Researcher: The feature that stands out on this target is a tryptophan on a helix, a broad greasy ring with acidic neighbours close by. The target is a nucleotidyltransferase domain-containing protein from Spirochaetota, and the chain shown may be just one domain of it. The binder is a nanobody. Residues are numbered sequentially along each chain as shown, not by an antibody scheme.

Target sequence: MKLPKQTLIQLKALLWQDERIAAAYLLGSAASGRMRPDSDIDVAILPVQGLSFTSLDRAELAGRLSYELGRSVDMGLLSSANLVYSRQVLEKGARLFMKNPLYVQLMETTLLSMYLWFNEERKELLHAYRNR

Starting binder: QVQLQESGGGLVQAGGSLRLSCAASGSVYILPIMTWYRQAPGKQREWVATMFALPFAFYASSVEGRFTLSRDNAKNTVYLQMNSLKPEDTAVYYCNLRKGGEQYWGQGTQVTVSS

The predicted pose of the binder on its target:
């Protein structure tokens, strides 16, 4: 099943309104159109440049989205601290929007380049960066 | 074709500072991966630090806190500021550029730290 169109529009609008977010991405079964009626909505965000988006900030936003959408929302973060996750988002996810195209595209390219470099040169460290 | 030129090496006393430069010329993309390596006599070449297009920089544990990468995009140049130098930092320092599937190397610059 696909994510309902009205739910997608509302999700985009709620994320767009948050000034802390530079880009948002849809993941998992929602992105592939293979949702069950009780599936979670998996979302990833890229914060604006220079902003620290804490785990509390993510939990509060995810909770508000879940309430407004009537369906559980899980939220992840693109960051240089988790290159494996960031690569998965950029490779398999669907970008919902980007507010600052120059910054977002440069950051996406940078995260992928970092993944590739660590994968070739320092593969053992990719797992260590997951815990940051 | 890309050419790399290192400069800034020399002789310095322990505790001193040097700044290495790696200037790139030729067909250079705005988003290259620039890496410093070093090789001391009788040792294997050692990764020192890497800078990506955004000012993300990563350092070997042996130099973290003492060495700092920076870049001047107008000059296509990456700098390695080396502070609190130790005799163990004595080596030939090499600049490396990754561009697509190719690597480019400079000829190296000697850094010698005396006690």
């Amino acid at each position: 099943m696909k994510l309902p169109k009205q739910t997608l529009i509302q999700l985009k609008a709620l994320l767009w309104q948050d000034e802390r977010i530079a880009a948002a991405y849809l993941l998992g079964s929602a992105a592939s159109g293979r949702m069950r009626p009780d599936s979670d909505i998996d979302v990833a965000i890229l914060p604006v440049q220079g902003l620290s988006f804490t785990s509390l900030d993510r939990a509060e936003l995810a909770g508000r989205l879940s309430y407004e959408l009537g369906r559980s929302v899980d939220m992840g973060l693109l960051s240089s601290a988790n290159l494996v996750y960031s690569r998965q988002v950029l490779e398999k996810g669907a970008r919902l929007f980007m507010k600052n195209p120059l910054y977002v595209q440069l950051m996406e390219t940078t995260l992928l380049s970092m993944y590739l470099w660590f994968n070739e040169e320092r593969k053992e460290l990719l797992h260590a960066y997951r815990n940051r | 074709q890309v050419q790399l030129q290192e400069s800034g090496g020399g002789l310095v006393q322990a505790g001193g500072s040097l700044r290495l430069s790696c200037a790139a010329s030729g067909s250079v993309y705005i988003l290259p991966i620039m890496t410093w390596y070093r090789q001391a006599p009788g040792k294997q070449r050692e990764w020192v630090a890497t800078m990506f297009a955004l000012p993300f920089a990563f350092y070997a544990s042996s130099v973290e806190g003492r060495f700092t990468l920076s870049r001047d995009n107008a000059k296509n140049t990456v700098y390695l500021q080396m502070n609190s130098l130790k005799p163990e930092d004595t080596a030939v320092y090499y600049c490396n550029l990754r561009k697509g599937g190719e690597q480019y190397w400079g000829q190296g610059t000697q850094v010698t730290v005396s006690s």

Modeller: That tryptophan is Trp117. Met114 and Phe118 lie close to it in sequence, and Glu120 and Glu121 follow. Everything said here about structure or binding is computed, not measured: complexes are predicted, and each change is judged by how convincing its modelled interface looks. For the starting binder the predicted placement is too uncertain for its contacts to be read.

Researcher: The first step pairs alanine 57 to threonine, in CDR2, with glycine 100 to arginine, in CDR3. Neither old residue has a contact we can trust. What does the pair do to the binder's predicted affinity for the target?

Modeller: Nothing meaningful; predicted affinity holds steady, and the starting binder stays the running best. The new placement is also too uncertain to read, so the contacts offer no reason.

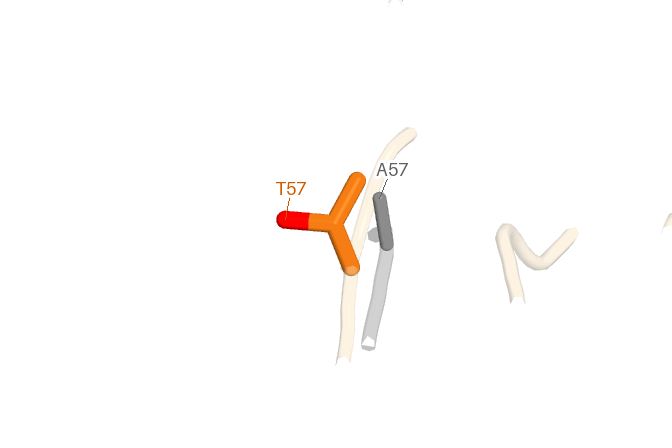
Close-up of alanine 57 to threonine, old side chain in gray and new one in orange, with no target residue close enough to be drawn in blue. Throughout, dashed lines are the polar contacts of just the one model drawn; some don't hold up in repeat predictions, and the text doesn't count them.

Researcher: Next, threonine 35 to tryptophan in CDR1 together with phenylalanine 58 to aspartate in CDR2. Again the old contacts are unreadable. Suppose someone swapped in both. Would that be an upgrade for predicted binding?

Modeller: No, a downgrade by prediction, so neither is carried forward. No contacts can be trusted afterwards either. One change adds a large ring and the other swaps a ring for a negative charge, and this step can't say which one hurts.

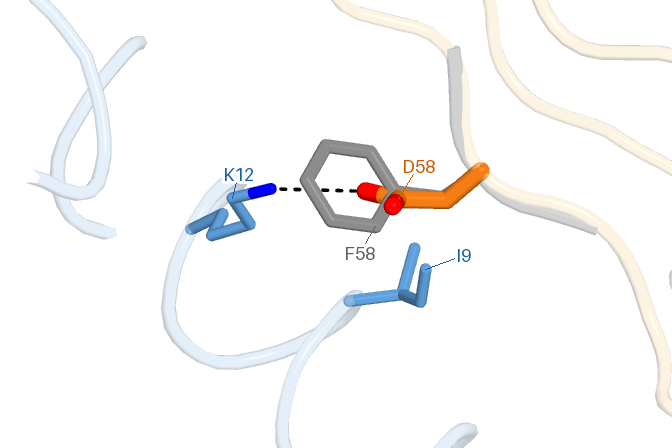
Close-up of phenylalanine 58 to aspartate, with the old binder laid onto the new pose and the target's Ile9 and Lys12 drawn.

Researcher: Phenylalanine 56 to isoleucine, in CDR2, is a single change, and the old ring's contacts are still uncertain. Should I expect it to leave predicted binding intact, or change it?

Modeller: Leave it intact, as far as the prediction can tell. The running best is unchanged. Isoleucine is still hydrophobic, which may be why little shifts, but its own contacts are unreadable.

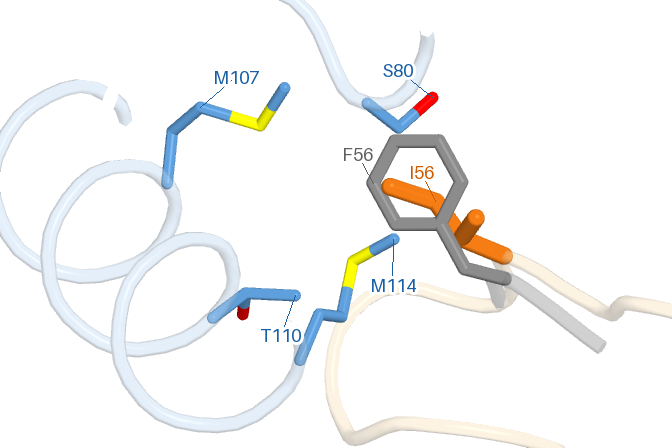
Close-up of phenylalanine 56 to isoleucine, with the target's Ser80, Met107, Thr110 and Met114 drawn.

Researcher: Same position, phenylalanine 56 to leucine, with the same uncertainty about what the phenylalanine touches. Give me a call: keep, cut, or indifferent?

Modeller: Cut; predicted binding worsens. Leucine is as greasy as isoleucine and much the same size, so loss of the ring can't be the whole story. With no readable contacts, the difference between the two stays unexplained.

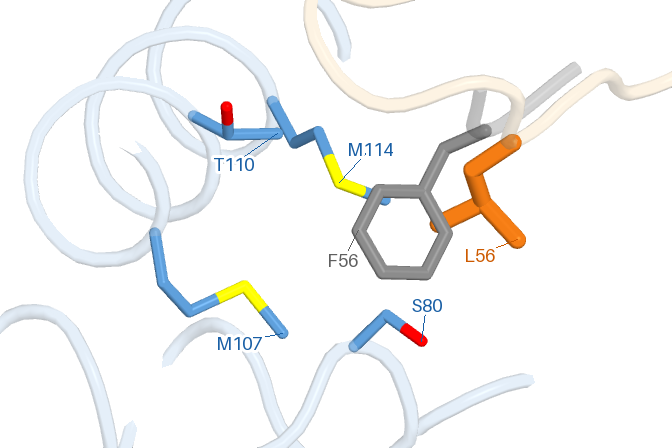
Close-up of phenylalanine 56 to leucine, with the target's Ser80, Met107, Thr110 and Met114 drawn.

Researcher: Back to CDR1, with threonine 35 to serine and nothing else. The threonine has no contact we can rely on. Hypothetically, would this make the binder worse at binding the target, or better?

Modeller: Better, by prediction, and it becomes the running best. Ser35 now makes a slight contact with the target's Trp117, and the contacts around it can be read. Serine is a little smaller than threonine, so a plausible inference is that extra room beside that big ring helps.

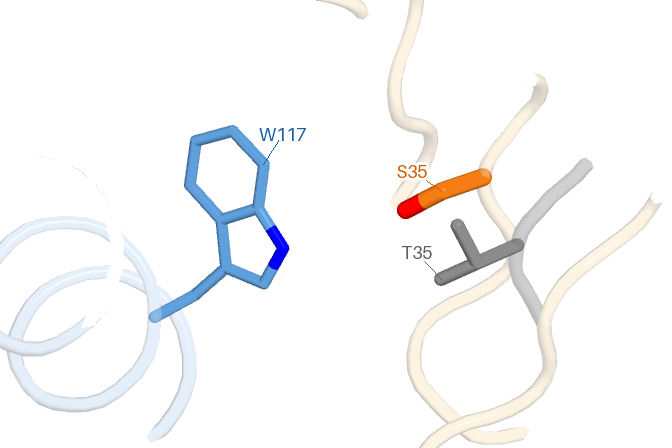
Close-up of threonine 35 to serine, with the target's Trp117 drawn.

Researcher: On that background, take threonine 50 to tyrosine in CDR2 with arginine 98 to lysine in CDR3. Both old residues rest against the target's Trp117. What does the pair do to predicted affinity?

Modeller: Lowers it, by a wide margin, and the running best stands. Neither new side chain has a dependable placement. Tyrosine adds bulk beside Trp117, while lysine keeps arginine's positive charge but not its broad, flat end. Which matters more can't be told from the pair.

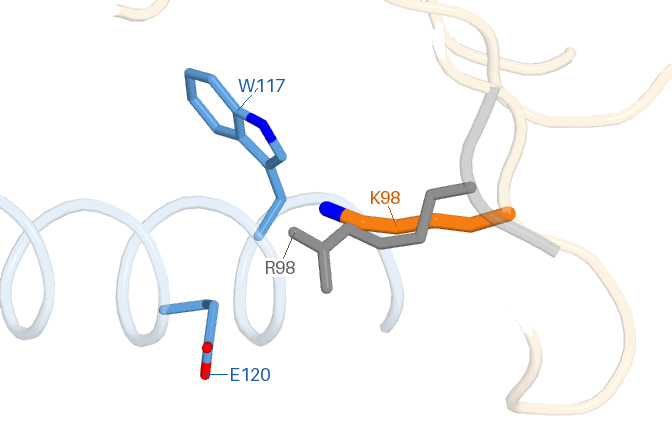
Close-up of arginine 98 to lysine, with the target's Trp117 and Glu120 drawn.

Researcher: Now phenylalanine 52 to isoleucine, in CDR2. The phenylalanine lies against the target's Ser113, Met114 and Trp117. Suppose someone swapped it in. Would that be an upgrade for predicted binding?

Modeller: No, a large predicted downgrade, and it is dropped. The isoleucine can't be placed with confidence. It is hydrophobic but smaller and not aromatic, so it probably covers less of this greasy surface than the ring does.

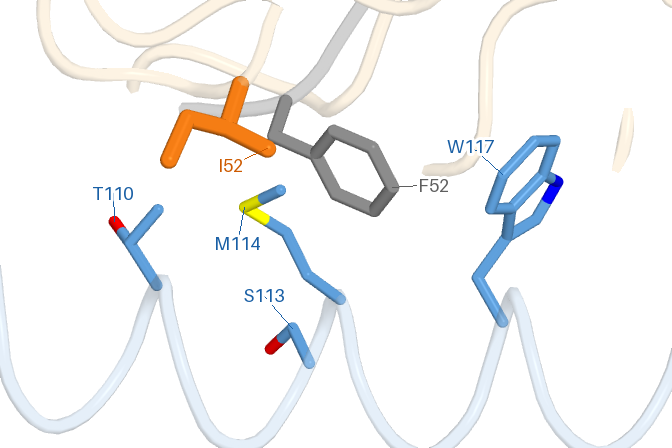
Close-up of phenylalanine 52 to isoleucine, with the target's Thr110, Ser113, Met114 and Trp117 drawn.

Researcher: Threonine 50 to tyrosine comes up again, this time alone, with arginine 98 left in place. The threonine sits against the target's Trp117. Should I expect predicted binding to stay intact, or change?

Modeller: Change, much for the worse, so threonine 50 stays in the running best. The tyrosine has no trustworthy placement. This change is enough to cause a large predicted loss by itself, probably because the side chain is too big for its spot. What lysine 98 added to the earlier pair remains unknown.

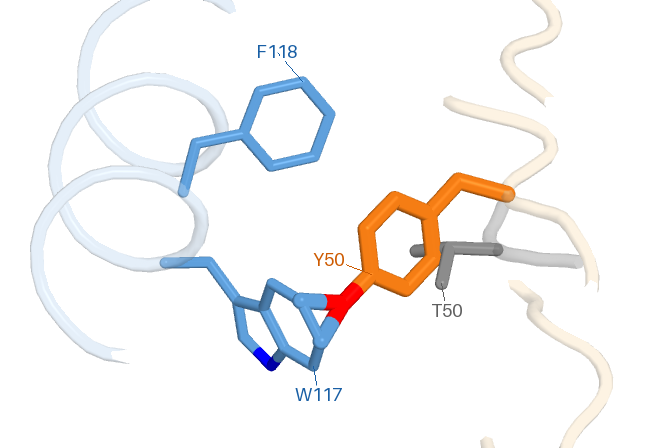
Close-up of threonine 50 to tyrosine, with the target's Trp117 and Phe118 drawn.

Researcher: Phenylalanine 58 to aspartate also returns alone. In the running best, that phenylalanine contacts the target's Met114 and Phe118. Keep, cut, or indifferent?

Modeller: Cut; binding is predicted to worsen. The aspartate's contacts can't be read. The likely reason is simple: a small, negatively charged side chain is a poor stand-in for a greasy ring beside methionine and phenylalanine.

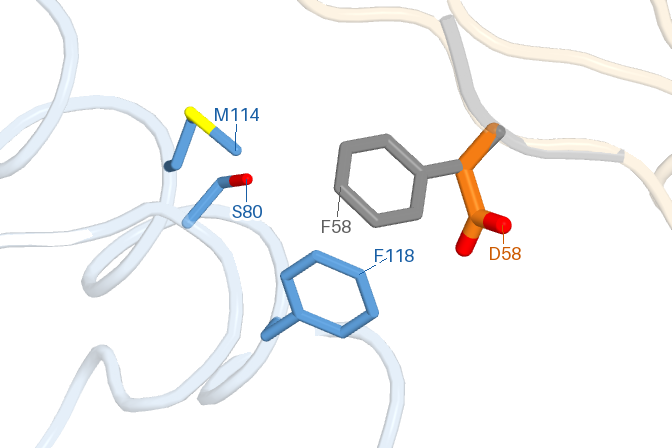
Close-up of phenylalanine 58 to aspartate, with the variant laid onto the earlier design's pose and the target's Ser80, Met114 and Phe118 drawn.

Researcher: Two changes away from the contact surface: alanine 57 to valine in CDR2 and lysine 99 to serine in CDR3. Neither old residue holds a steady contact with the target. Hypothetically, would the pair make the binder worse at binding, or better?

Modeller: Better, by prediction, and both are carried into the running best. Neither Val57 nor Ser99 touches the target steadily, but the binder's Phe52 now also reaches the target's Phe118. Any benefit is therefore probably indirect, and the pair doesn't show which change supplies it.

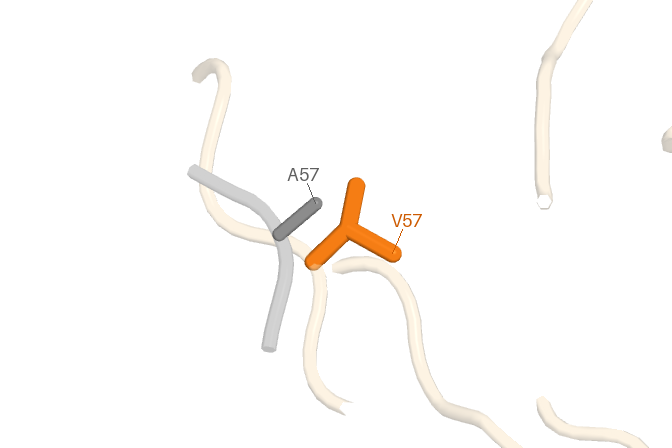
Close-up of alanine 57 to valine, with no target residue close enough to be drawn.

Researcher: Proline 55 to asparagine, in CDR2, is next. The proline has no steady contact with the target. What does the change do to predicted affinity?

Modeller: Raises it, by a large predicted margin, and Asn55 joins the running best. Yet the asparagine makes no steady contact either, and neighbouring Leu54 gives up its contact with the target's Thr110. The contacts don't explain the gain. Proline stiffens a backbone and asparagine doesn't, so a change in the loop itself is possible, but that is only an inference.

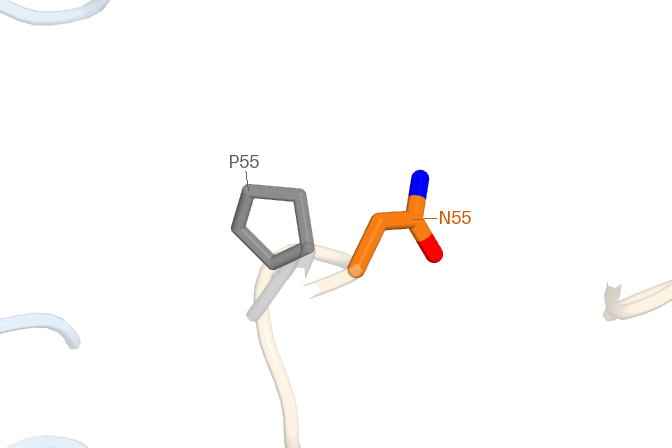
Close-up of proline 55 to asparagine, with no target residue close enough to be drawn.

Researcher: Right beside it, leucine 54 to tyrosine. The leucine lies against the target's Leu106 and Met107. Suppose someone swapped it in. Would that be an upgrade for predicted binding?

Modeller: No, a large predicted downgrade; leucine 54 stays. Tyr54 still meets Leu106 and Met107, and adds Tyr103 and Thr110, so it touches more of the target and still ranks far lower. The contact list doesn't account for that. The larger, more polar side chain may simply fit less well.

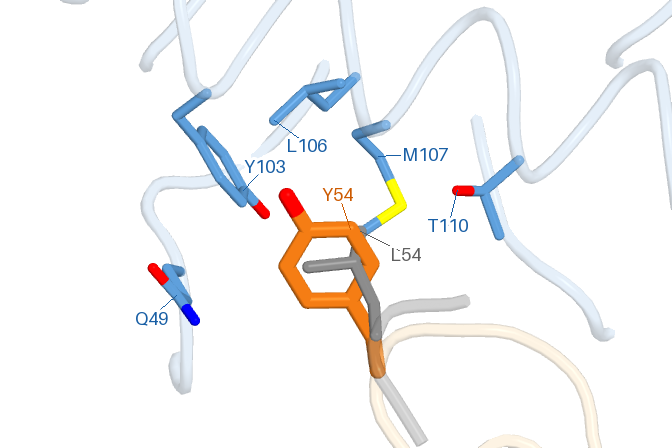
Close-up of leucine 54 to tyrosine, with the target's Gln49, Tyr103, Leu106, Met107 and Thr110 drawn.

Researcher: The same leucine 54 to tyrosine, now joined by leucine 31 to threonine in CDR1. Leu31 rests on the target's Thr109, and Leu54 on Leu106 and Met107. Should I expect predicted binding to stay intact, or change?

Modeller: Change, much for the worse, and neither is kept. Tyr54 makes the same four contacts as before, while Thr31 has no steady one. Tyrosine 54 already brings a large predicted loss alone, so the share due to losing the greasy leucine at 31 can't be separated out.

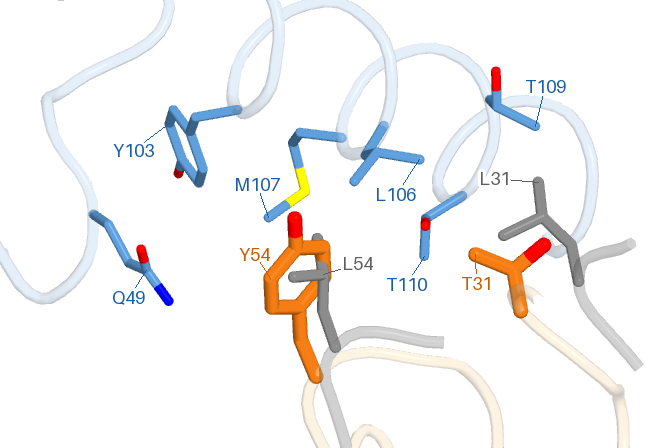
Close-up of leucine 54 to tyrosine and leucine 31 to threonine, with the target's Gln49, Tyr103, Leu106, Met107, Thr109 and Thr110 drawn.

Researcher: Two CDR2 rings together: phenylalanine 52 to tyrosine and phenylalanine 58 to histidine. Phe52 covers the target's Ser113, Met114, Trp117 and Phe118; Phe58 meets Met114, Phe118 and Tyr129. Give me a call: keep, cut, or indifferent?

Modeller: Cut; binding is predicted to worsen greatly. Neither new side chain can be placed reliably. Both replacements are more polar than phenylalanine, which may suit this greasy patch poorly, but the blame can't be divided between them.

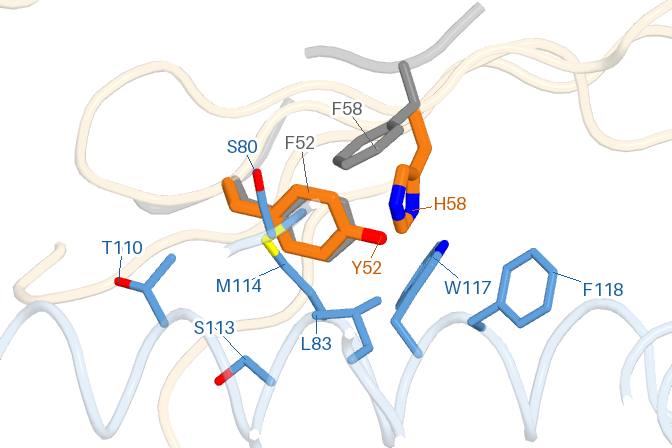
Close-up of phenylalanine 52 to tyrosine and phenylalanine 58 to histidine, with the target's Ser80, Leu83, Thr110, Ser113, Met114, Trp117 and Phe118 drawn.

Researcher: Then phenylalanine 58 to tyrosine alone, where the old ring touches the target's Met114, Phe118 and Tyr129. Hypothetically, would it make the binder worse at binding, or better?

Modeller: Neither, by prediction; it is about level, so the running best keeps phenylalanine. Tyr58 holds the same three contacts. It keeps the aromatic ring and adds only a hydroxyl, which this spot seems to tolerate.

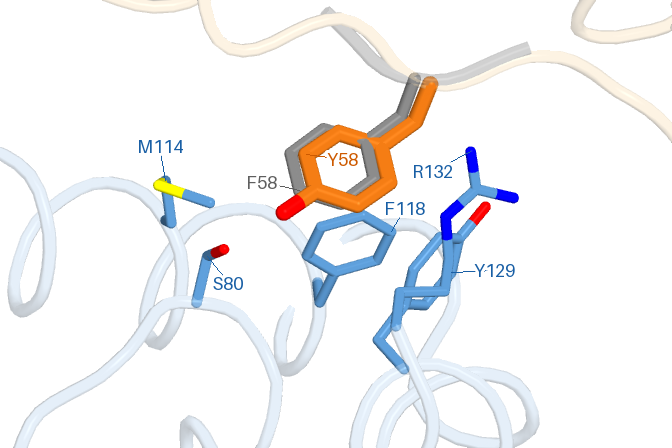
Close-up of phenylalanine 58 to tyrosine, with the target's Ser80, Met114, Phe118, Tyr129 and Arg132 drawn.

Researcher: Serine 35 to phenylalanine in CDR1, with alanine 53 to asparagine in CDR2. Ser35 only grazes the target's Trp117, and Ala53 sits on Thr110. What does this pair do to predicted affinity?

Modeller: Lowers it, and the running best is unchanged. Phe35 gains a fuller contact with Trp117, and Asn53 moves from Thr110 to Leu106. Meanwhile Ile33 and Arg98 lose their contacts with Trp117, and Phe52 loses Phe118. The bulky new ring may be displacing its neighbours, though the two changes weren't separated.

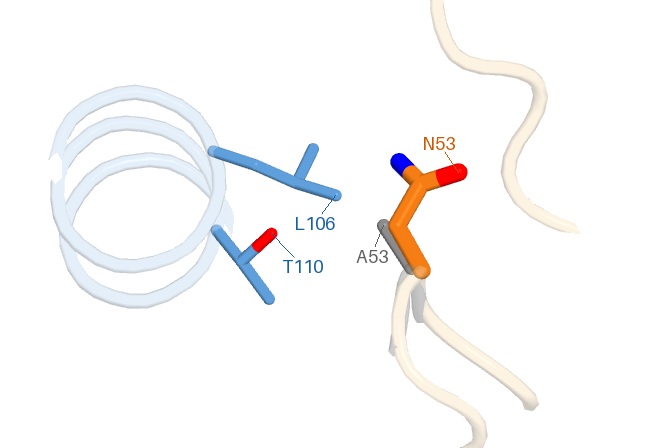
Close-up of alanine 53 to asparagine, with the target's Leu106 and Thr110 drawn.

Researcher: So which design is best overall?

Modeller: The one reached with asparagine 55. It carries serine 35, asparagine 55, valine 57 and serine 99, and is predicted to be far better than the start, with moderate confidence in its interface.

Best design: QVQLQESGGGLVQAGGSLRLSCAASGSVYILPIMSWYRQAPGKQREWVATMFALNFVFYASSVEGRFTLSRDNAKNTVYLQMNSLKPEDTAVYYCNLRSGGEQYWGQGTQVTVSS

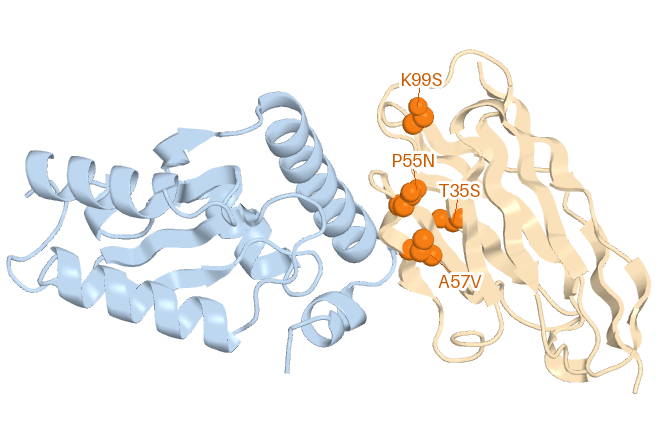
The whole final complex, target in pale blue and binder in pale orange, with the side chains that differ from the start shown as orange spheres.

Researcher: What does this target want from a binder, then?

Modeller: The predictions favor a greasy CDR2 surface laid over the helix around Trp117. Position 52 wants phenylalanine: isoleucine costs a lot, and tyrosine was seen only alongside histidine 58. Position 58 wants an aromatic ring, phenylalanine or tyrosine, and not aspartate. Position 54 favors leucine over tyrosine, even though tyrosine touches more. At 56, phenylalanine meets Ser80, Met107, Thr110 and Met114 in the final model; isoleucine was level and leucine worse, but only on the uncertain starting design.

Near Trp117, small side chains do best. Threonine 50 shouldn't become tyrosine, and serine beats threonine at 35, where large rings appeared only in losing pairs. Arg98 touches Trp117 and forms salt bridges with Glu120 and Glu121, so a positive charge makes sense there, though lysine was never tested alone. Leu31, Ile33, Trp47 and Ala53 also make contacts, but no change isolates their value.

Finally, don't ignore residues that touch nothing. Asparagine 55 brings a large predicted gain, and valine 57 with serine 99 helps as a pair, all without steady contacts of their own. What to avoid is bulk at 50, charge at 58, and the assumption that more contact means better binding.